Scientist: The surface this minibinder covers is a patch of helices and loops on a bacterial C_GCAxxG_C_C family protein.

The target is: MNKAECSEQCFLSGFNCAQAVFSTYSGELGLDPELALKIAGSFGGGMGHIGETCGAVTGAIMLIGLKHGKVRVDDTAAKEKTYTLVQEYKRQFVELNGSIRCKELLGYDISVPKEMSAAGEKNLFKTICPKLVRDSSEIVEKLLYLK

The starting binder is: SMEEEMERELKRLGLKNLTQVEEYVFVIMFDYQDKNGGKLASLEEAKKVMDNYPNFFDMREVARTLEFFKRVGFIR

The predicted pose of the binder on its target:
Amino acid sequence: MNKAECSEQCFLSGFNCAQAVFSTYSGELGLDPELALKIAGSFGGGMGHIGETCGAVTGAIMLIGLKHGKVRVDDTAAKEKTYTLVQEYKRQFVELNGSIRCKELLGYDISVPKEMSAAGEKNLFKTICPKLVRDSSEIVEKLLYLK
Amino acid sequence: SMEEEMERELKRLGLKNLTQVEEYVFVIMFDYQDKNGGKLASLEEAKKVMDNYPNFFDMREVARTLEFFKRVGFIR
Repeated sequence: MNKAECSEQCFLSGFNCAQAVFSTYSGELGLDPELALKIAGSFGGGMGHIGETCGAVTGAIMLIGLKHGKVRVDDTAAKEKTYTLVQEYKRQFVELNGSIRCKELLGYDISVPKEMSAAGEKNLFKTICPKLVRDSSEIVEKLLYLK
Repeated sequence: SMEEEMERELKRLGLKNLTQVEEYVFVIMFDYQDKNGGKLASLEEAKKVMDNYPNFFDMREVARTLEFFKRVGFIR
């Protein structure tokens, strides 16, 4: 099973989208697995159920930062590289899925309990969200030369 | 409206100051029961409904919430 499939299975097992994408690849970049799950955990549900940026997207953006992020204030080259990678990641993800916002990807604002209820009734968390996790994982894996 | 019906049910049951998890579970189960002719869901049926939302809630907290809702008569 390739890592993008592992990421999808991580989501289906009950972890959120951000945990699934981030934790699947972060160990290869030297991050402790429990720490990866904690850091990513608040980004699920479009950032803590706000319904904004999809957790599959934030998970990938965190991987870009983990691999290439600047650690000195004046590291302009690292900043430019990470921002360029984020922009290319977004372009590819939007081409496949139409948006980076959870509420737009699902068609429901999960910060509103009735809309979360409707999305679950339509099985979107078991159909759309696993695909988003897989797509995000495949894009970031290629962009960062992981595996 | 559905919102007015939910408010009446909360008042009838004496439910105030719900936690965020309790509010989501209430709305999900209210919608479910409404679409099933107003029939109260059993505890087991409610657990199956909540299985559609596993990535959003701590399932121990969901279980406690469903037990609480059974005790107050929102589900059976």

How do they meet?

Colleague: Binder helix 2 lies along the target from P113 to E121, while helix 3 reaches target F11, H49, M116 and F125. Every structure and outcome here comes from computation, not measurement. Each round alters the running best, and only predicted improvements carry forward.

Scientist: Does M2E/E9R strengthen the binder's predicted hold?

Colleague: Yes, greatly, making it the running best. In helix 1, binder M2 only grazes target K114, whereas glutamate forms a salt bridge with it. That charge pairing probably explains the gain, though E9R, without lasting contact, may contribute.

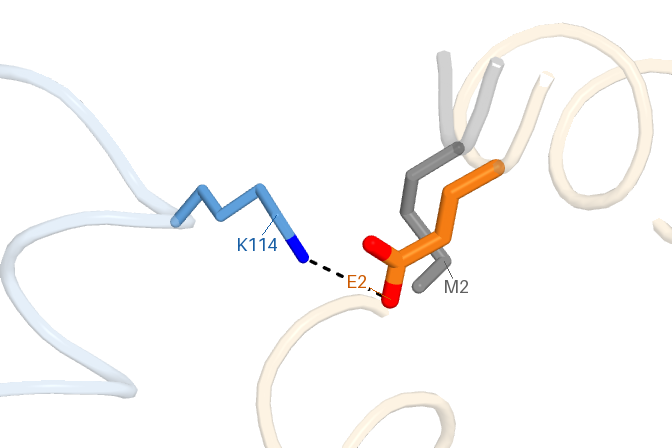
M2E beside target K114, with the old side chain gray, the new orange and target residues blue. Here and below, any dashes link polar atoms that lie close in one sampled model; the description keeps to bonds found in a majority of the models.

Scientist: Assume N55S/F56Q is introduced. Is binding predicted to drop?

Colleague: Yes, it is. In helix 3, binder Q56 adds a hydrogen bond to target H49 but gives up phenylalanine's packing there. Binder S55, shorter than asparagine, loses the hydrogen bond to target G14's backbone.

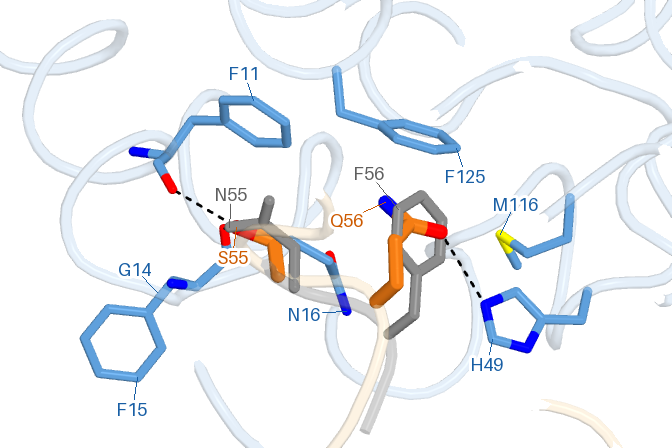
N55S/F56Q near target G14 and H49.

Scientist: True or false: K47L/F56Q/F68K would favor binding.

Colleague: True, as predicted, and all three carry forward. Binder Q56 again hydrogen-bonds to target H49, while positions 47 and 68 make no lasting contact. Since F56Q also appears in the previous loss, its companions seem to matter.

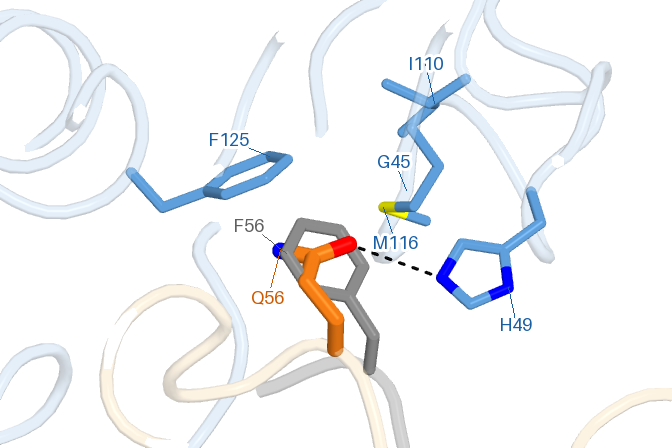
F56Q near target H49, M116 and F125.

Scientist: Does E2K/Y24N/Q56E tighten the hold?

Colleague: No, predicted binding weakens. Binder K2 loses the bridge to target K114, and N24 no longer reaches target I110 or M116. Binder E56 keeps glutamine's contacts, so the visible damage lies elsewhere.

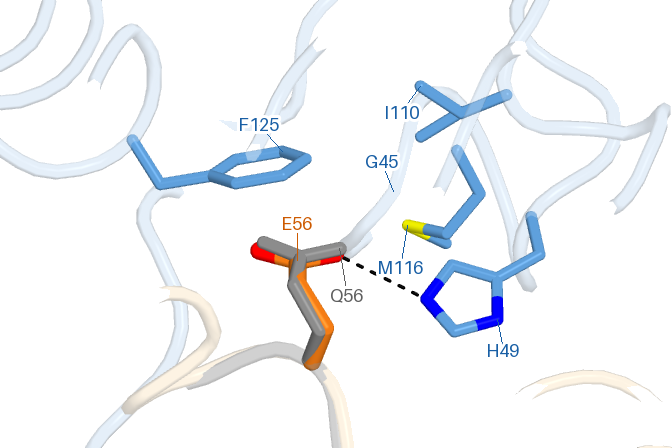
Q56E near target H49 and M116.

Scientist: With Q56L/F57H, is binding predicted to drop?

Colleague: Yes, sharply. Binder L56 lacks a polar side chain and merely brushes target H49 and M116. Binder loop residue 57 leaves that same pair for target N16.

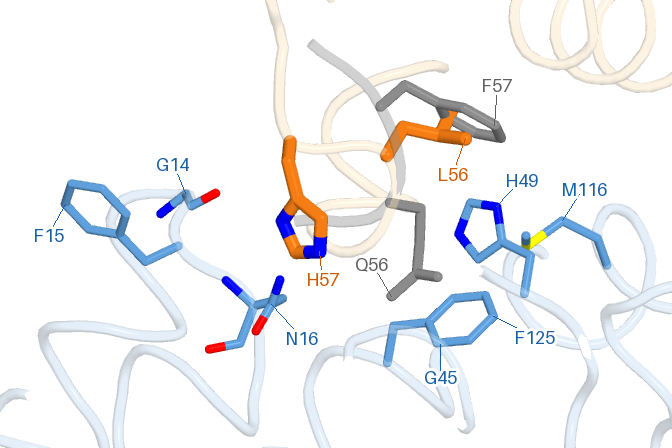
Q56L/F57H near target N16, H49 and M116.

Scientist: True or false: Y24T/D31S would favor binding.

Colleague: False; modelled binding declines. Both substitutions shorten helix 2 side chains. Binder T24 loses the hydrogen bond to target I110's backbone, and S31 trades contacts with target K114 and S117 for a hydrogen bond to E121.

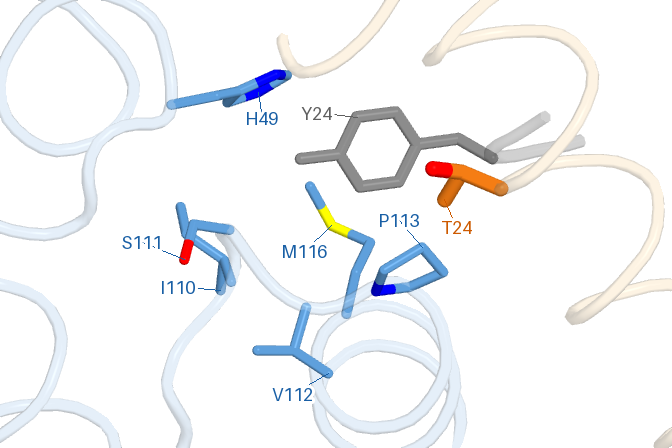
Y24T near target I110, P113 and M116.

Scientist: Does V27T/N55F strengthen binding?

Colleague: No, it is predicted to weaken. Binder T27 packs as valine does. Binder F55 packs more widely, but its ring cannot replace asparagine's hydrogen bonds to the target backbone at F11 and F15.

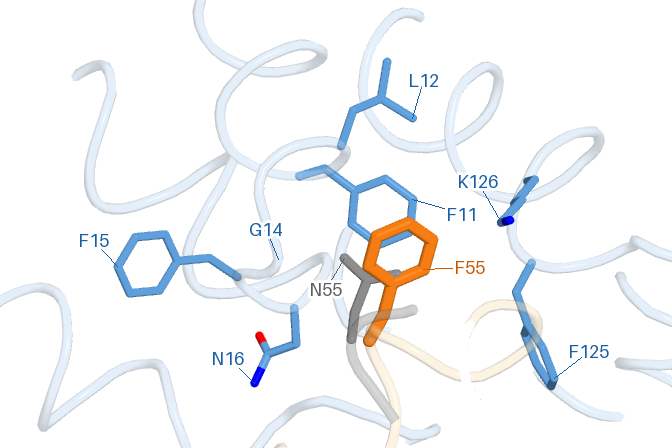
N55F near target F11, L12 and F15.

Scientist: Assume P54M/N55S is introduced. Is binding predicted to drop?

Colleague: No, it is predicted to rise, giving a new running best. Binder M54 rests on target G14 rather than F125 and K126, and S55 lacks asparagine's hydrogen bonds. Meanwhile, binder D51 gains a salt bridge to target K126, and binder Y53 a hydrogen bond to target E121's backbone. Removing the rigid proline may let helix 3 settle differently.

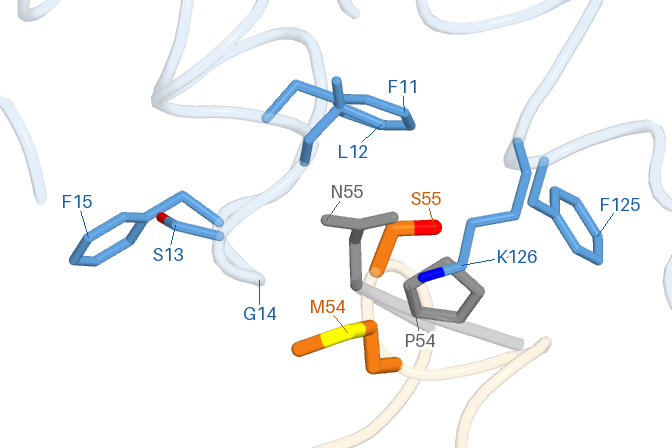
P54M/N55S near target F11, G14 and K126.

Scientist: True or false: I28K/M54Y would favor binding.

Colleague: False; predicted binding falls steeply, although binder K28 bridges to target E121 and binder Y54 hydrogen-bonds to target L12. Binder K35's packing and Y53's hydrogen bond to E121 disappear, suggesting that the new lysine competes with them.

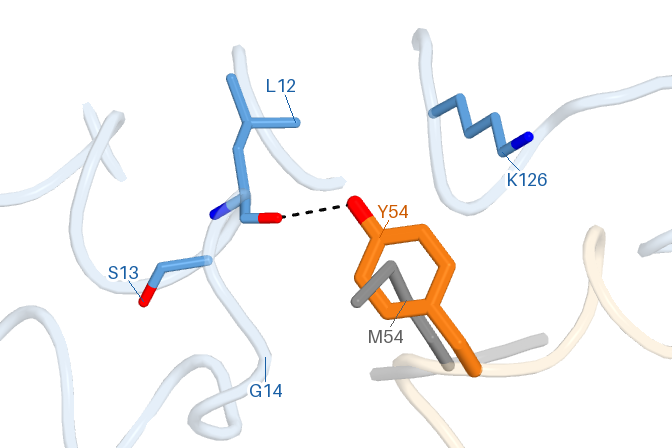
M54Y near target L12, G14 and K126.

Scientist: Does V27D/Q56K strengthen the hold?

Colleague: No, the prediction is far worse, and the binder's placement is too uncertain to read contacts. Charges may be unwelcome where binder V27 meets target P113 and binder Q56 meets target M116 and F125, all nonpolar partners.

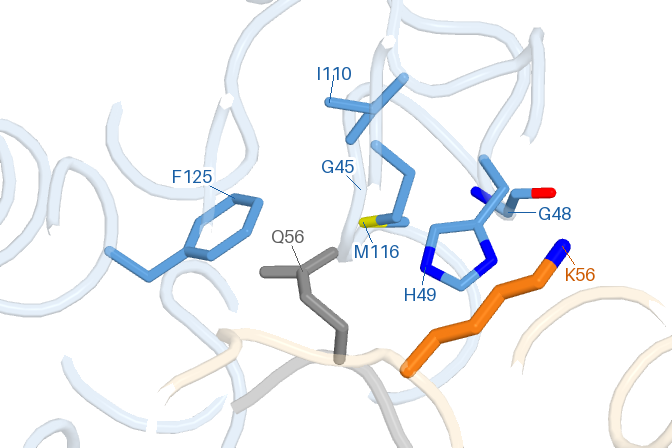
Q56K laid onto the earlier design's pose, near target H49 and M116.

Scientist: Suppose M54P/S55N/Q56M goes in. Is binding predicted to drop?

Colleague: Yes. With two starting residues restored, binder N55 regains its hydrogen bonds, but binder D51 loses its bridge to target K126. Methionine also forfeits glutamine's side-chain hydrogen bond to target H49.

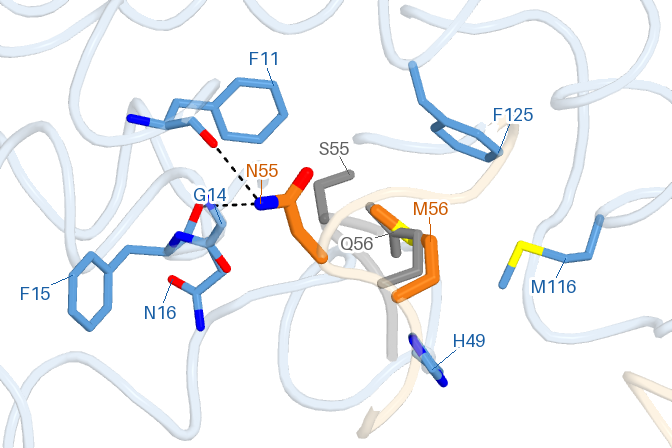
S55N/Q56M near target F11, G14 and H49.

Scientist: True or false: V27A/K35P/Q56I would favor binding.

Colleague: False; it is expected to disfavor binding strongly. Binder A27 falls short of target K114, P35 loses the bridge to target E121, and I56 lacks the side-chain hydrogen bond to target H49. Proline may also distort helix 2.

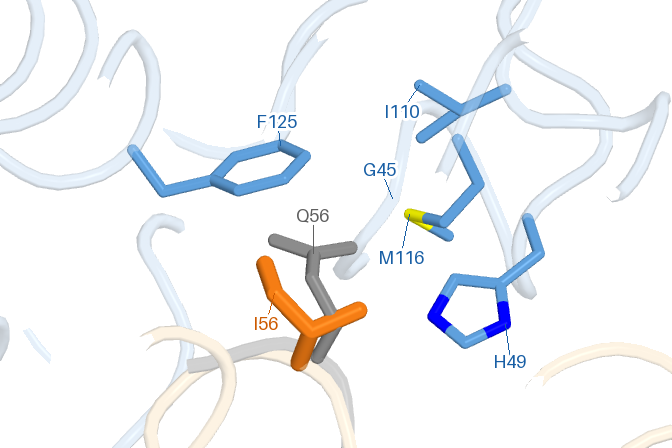
Q56I near target H49, M116 and F125.

Scientist: Does M54F/R64K strengthen binding?

Colleague: No, predicted binding stays roughly level, so the running best stands. Binder F54 adds packing against target F11, L12 and K126, to no evident benefit, while position 64 makes no lasting contact.

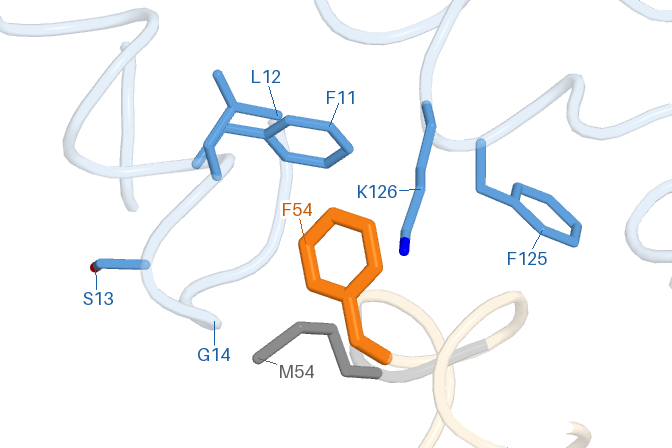
M54F near target F11, L12 and K126.

Scientist: Assume E2Q/Q56V is introduced. Is binding predicted to drop?

Colleague: Yes, it declines. Neutral binder Q2 reduces the bridge with target K114 to a hydrogen bond. Binder V56 touches target H49 but hydrogen-bonds only through its backbone. Either loss could matter.

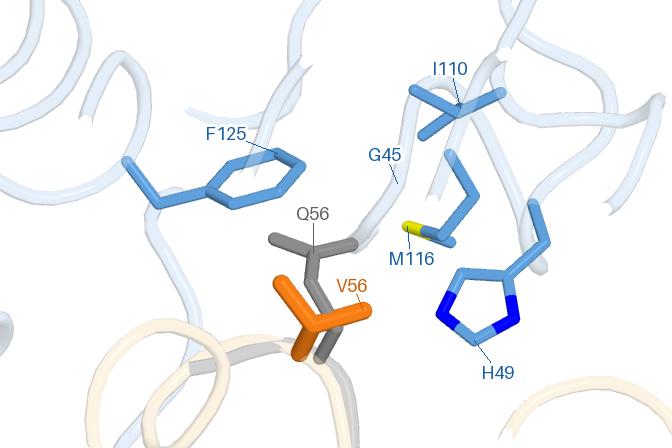
Q56V near target H49 and F125.

Scientist: True or false: I28A/N52W/F57H would favor binding.

Colleague: False; the prediction is much worse, with no reliable arrangement to explain it. The substitutions shrink binder I28, which rests on target S117, add bulk at the peripheral position 52, and make binder 57 more polar beside target H49 and M116.

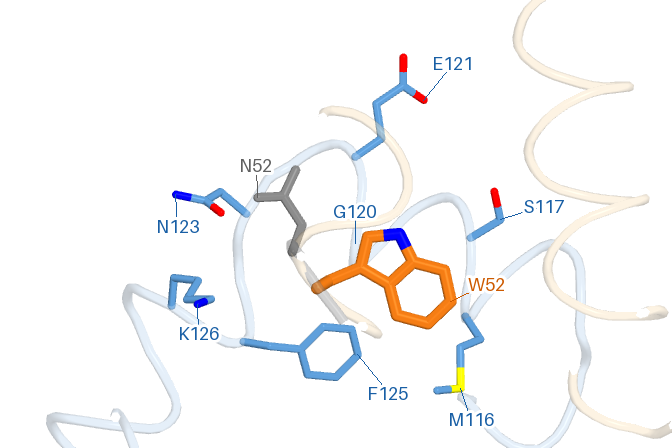
N52W near target G120, N123 and F125.

Scientist: Does E2D/Y24L/S55D tighten the hold?

Colleague: No, modelled binding weakens greatly. Binder D2 keeps the bridge to target K114, but L24 lacks tyrosine's hydrogen bond to target I110. Binder D55 puts a charge against target F11, and binder F57 loses its packing.

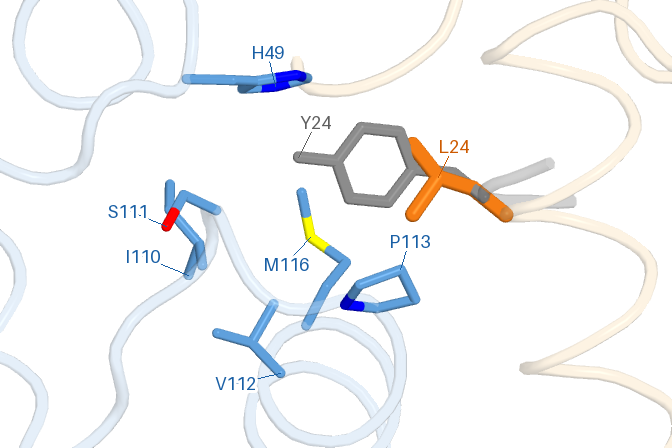
Y24L near target I110, P113 and M116.

Scientist: With E2Q/Y53T, is binding predicted to drop?

Colleague: Yes, steeply. Binder Y53 spans target M116, S117, G120 and F125 and hydrogen-bonds to the target backbone; threonine keeps only M116. E2Q also appears in a milder loss, so the missing ring is the likelier main cause.

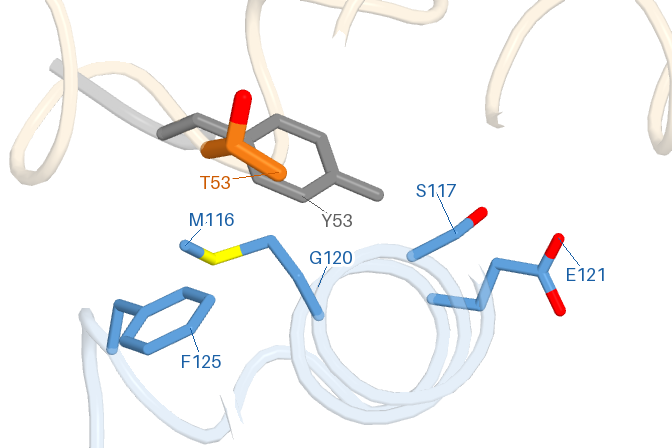
Y53T near target M116, S117 and F125.

Scientist: True or false: I28V/K35L would favor binding.

Colleague: False; predicted binding weakens. Binder V28 still meets target S117. Binder L35 touches target E121 but cannot pair with its charge, a plausible cause.

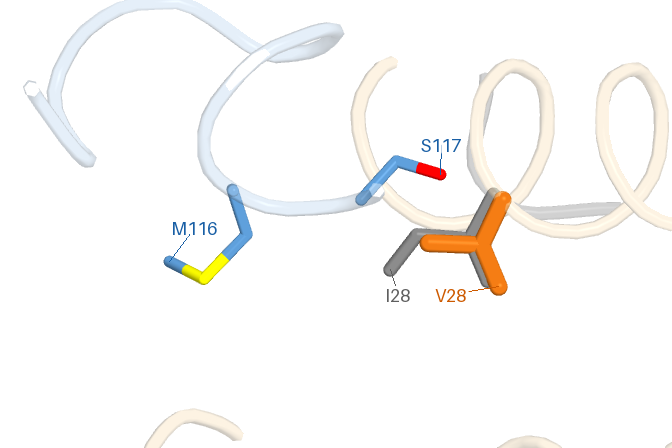
I28V near target M116 and S117.

Scientist: Which design is best overall?

Colleague: The one carrying M2E/E9R/K47L/P54M/N55S/F56Q/F68K, predicted to bind far better than the start, with a confidently modelled interface.

Its sequence is: SEEEEMERRLKRLGLKNLTQVEEYVFVIMFDYQDKNGGKLASLEEALKVMDNYMSQFDMREVARTLEKFKRVGFIR

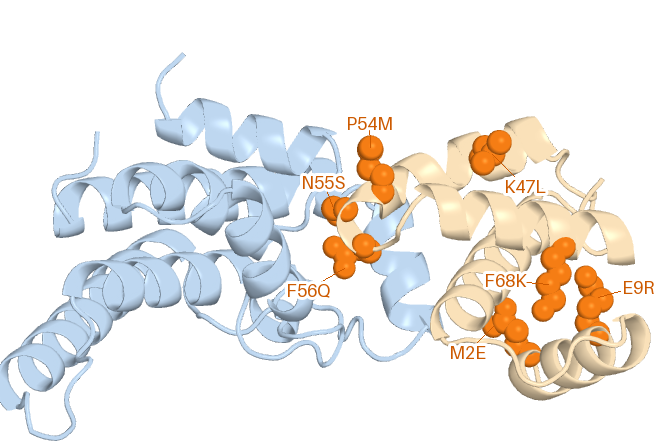
The final complex, target pale blue and binder pale orange, with side chains that differ from the start as orange spheres.

Scientist: What does this target want from a binder?

Colleague: The predictions favor complementary charges around a packed center, although substitutions always come in groups, so individual roles are inferred. Acidic binder residues at 2 and 51 pair with target K114 and K126, and binder K35 pairs with target E121. Tyrosines at binder 24 and 53 combine packing on target M116 with hydrogen bonds to the target backbone. Nonpolar binder V27, I28 and F57 fill out the packing, and Q56 both packs and hydrogen-bonds to target H49. Binder M54 and S55 are favored together, with phenylalanine apparently tolerated at 54.

The predictions disfavor binders that shrink those tyrosines, break the salt bridges, add charge at 27, 28, 55 or 56, or place proline at 35 or histidine at 57. Extra contacts alone do not ensure better predicted binding.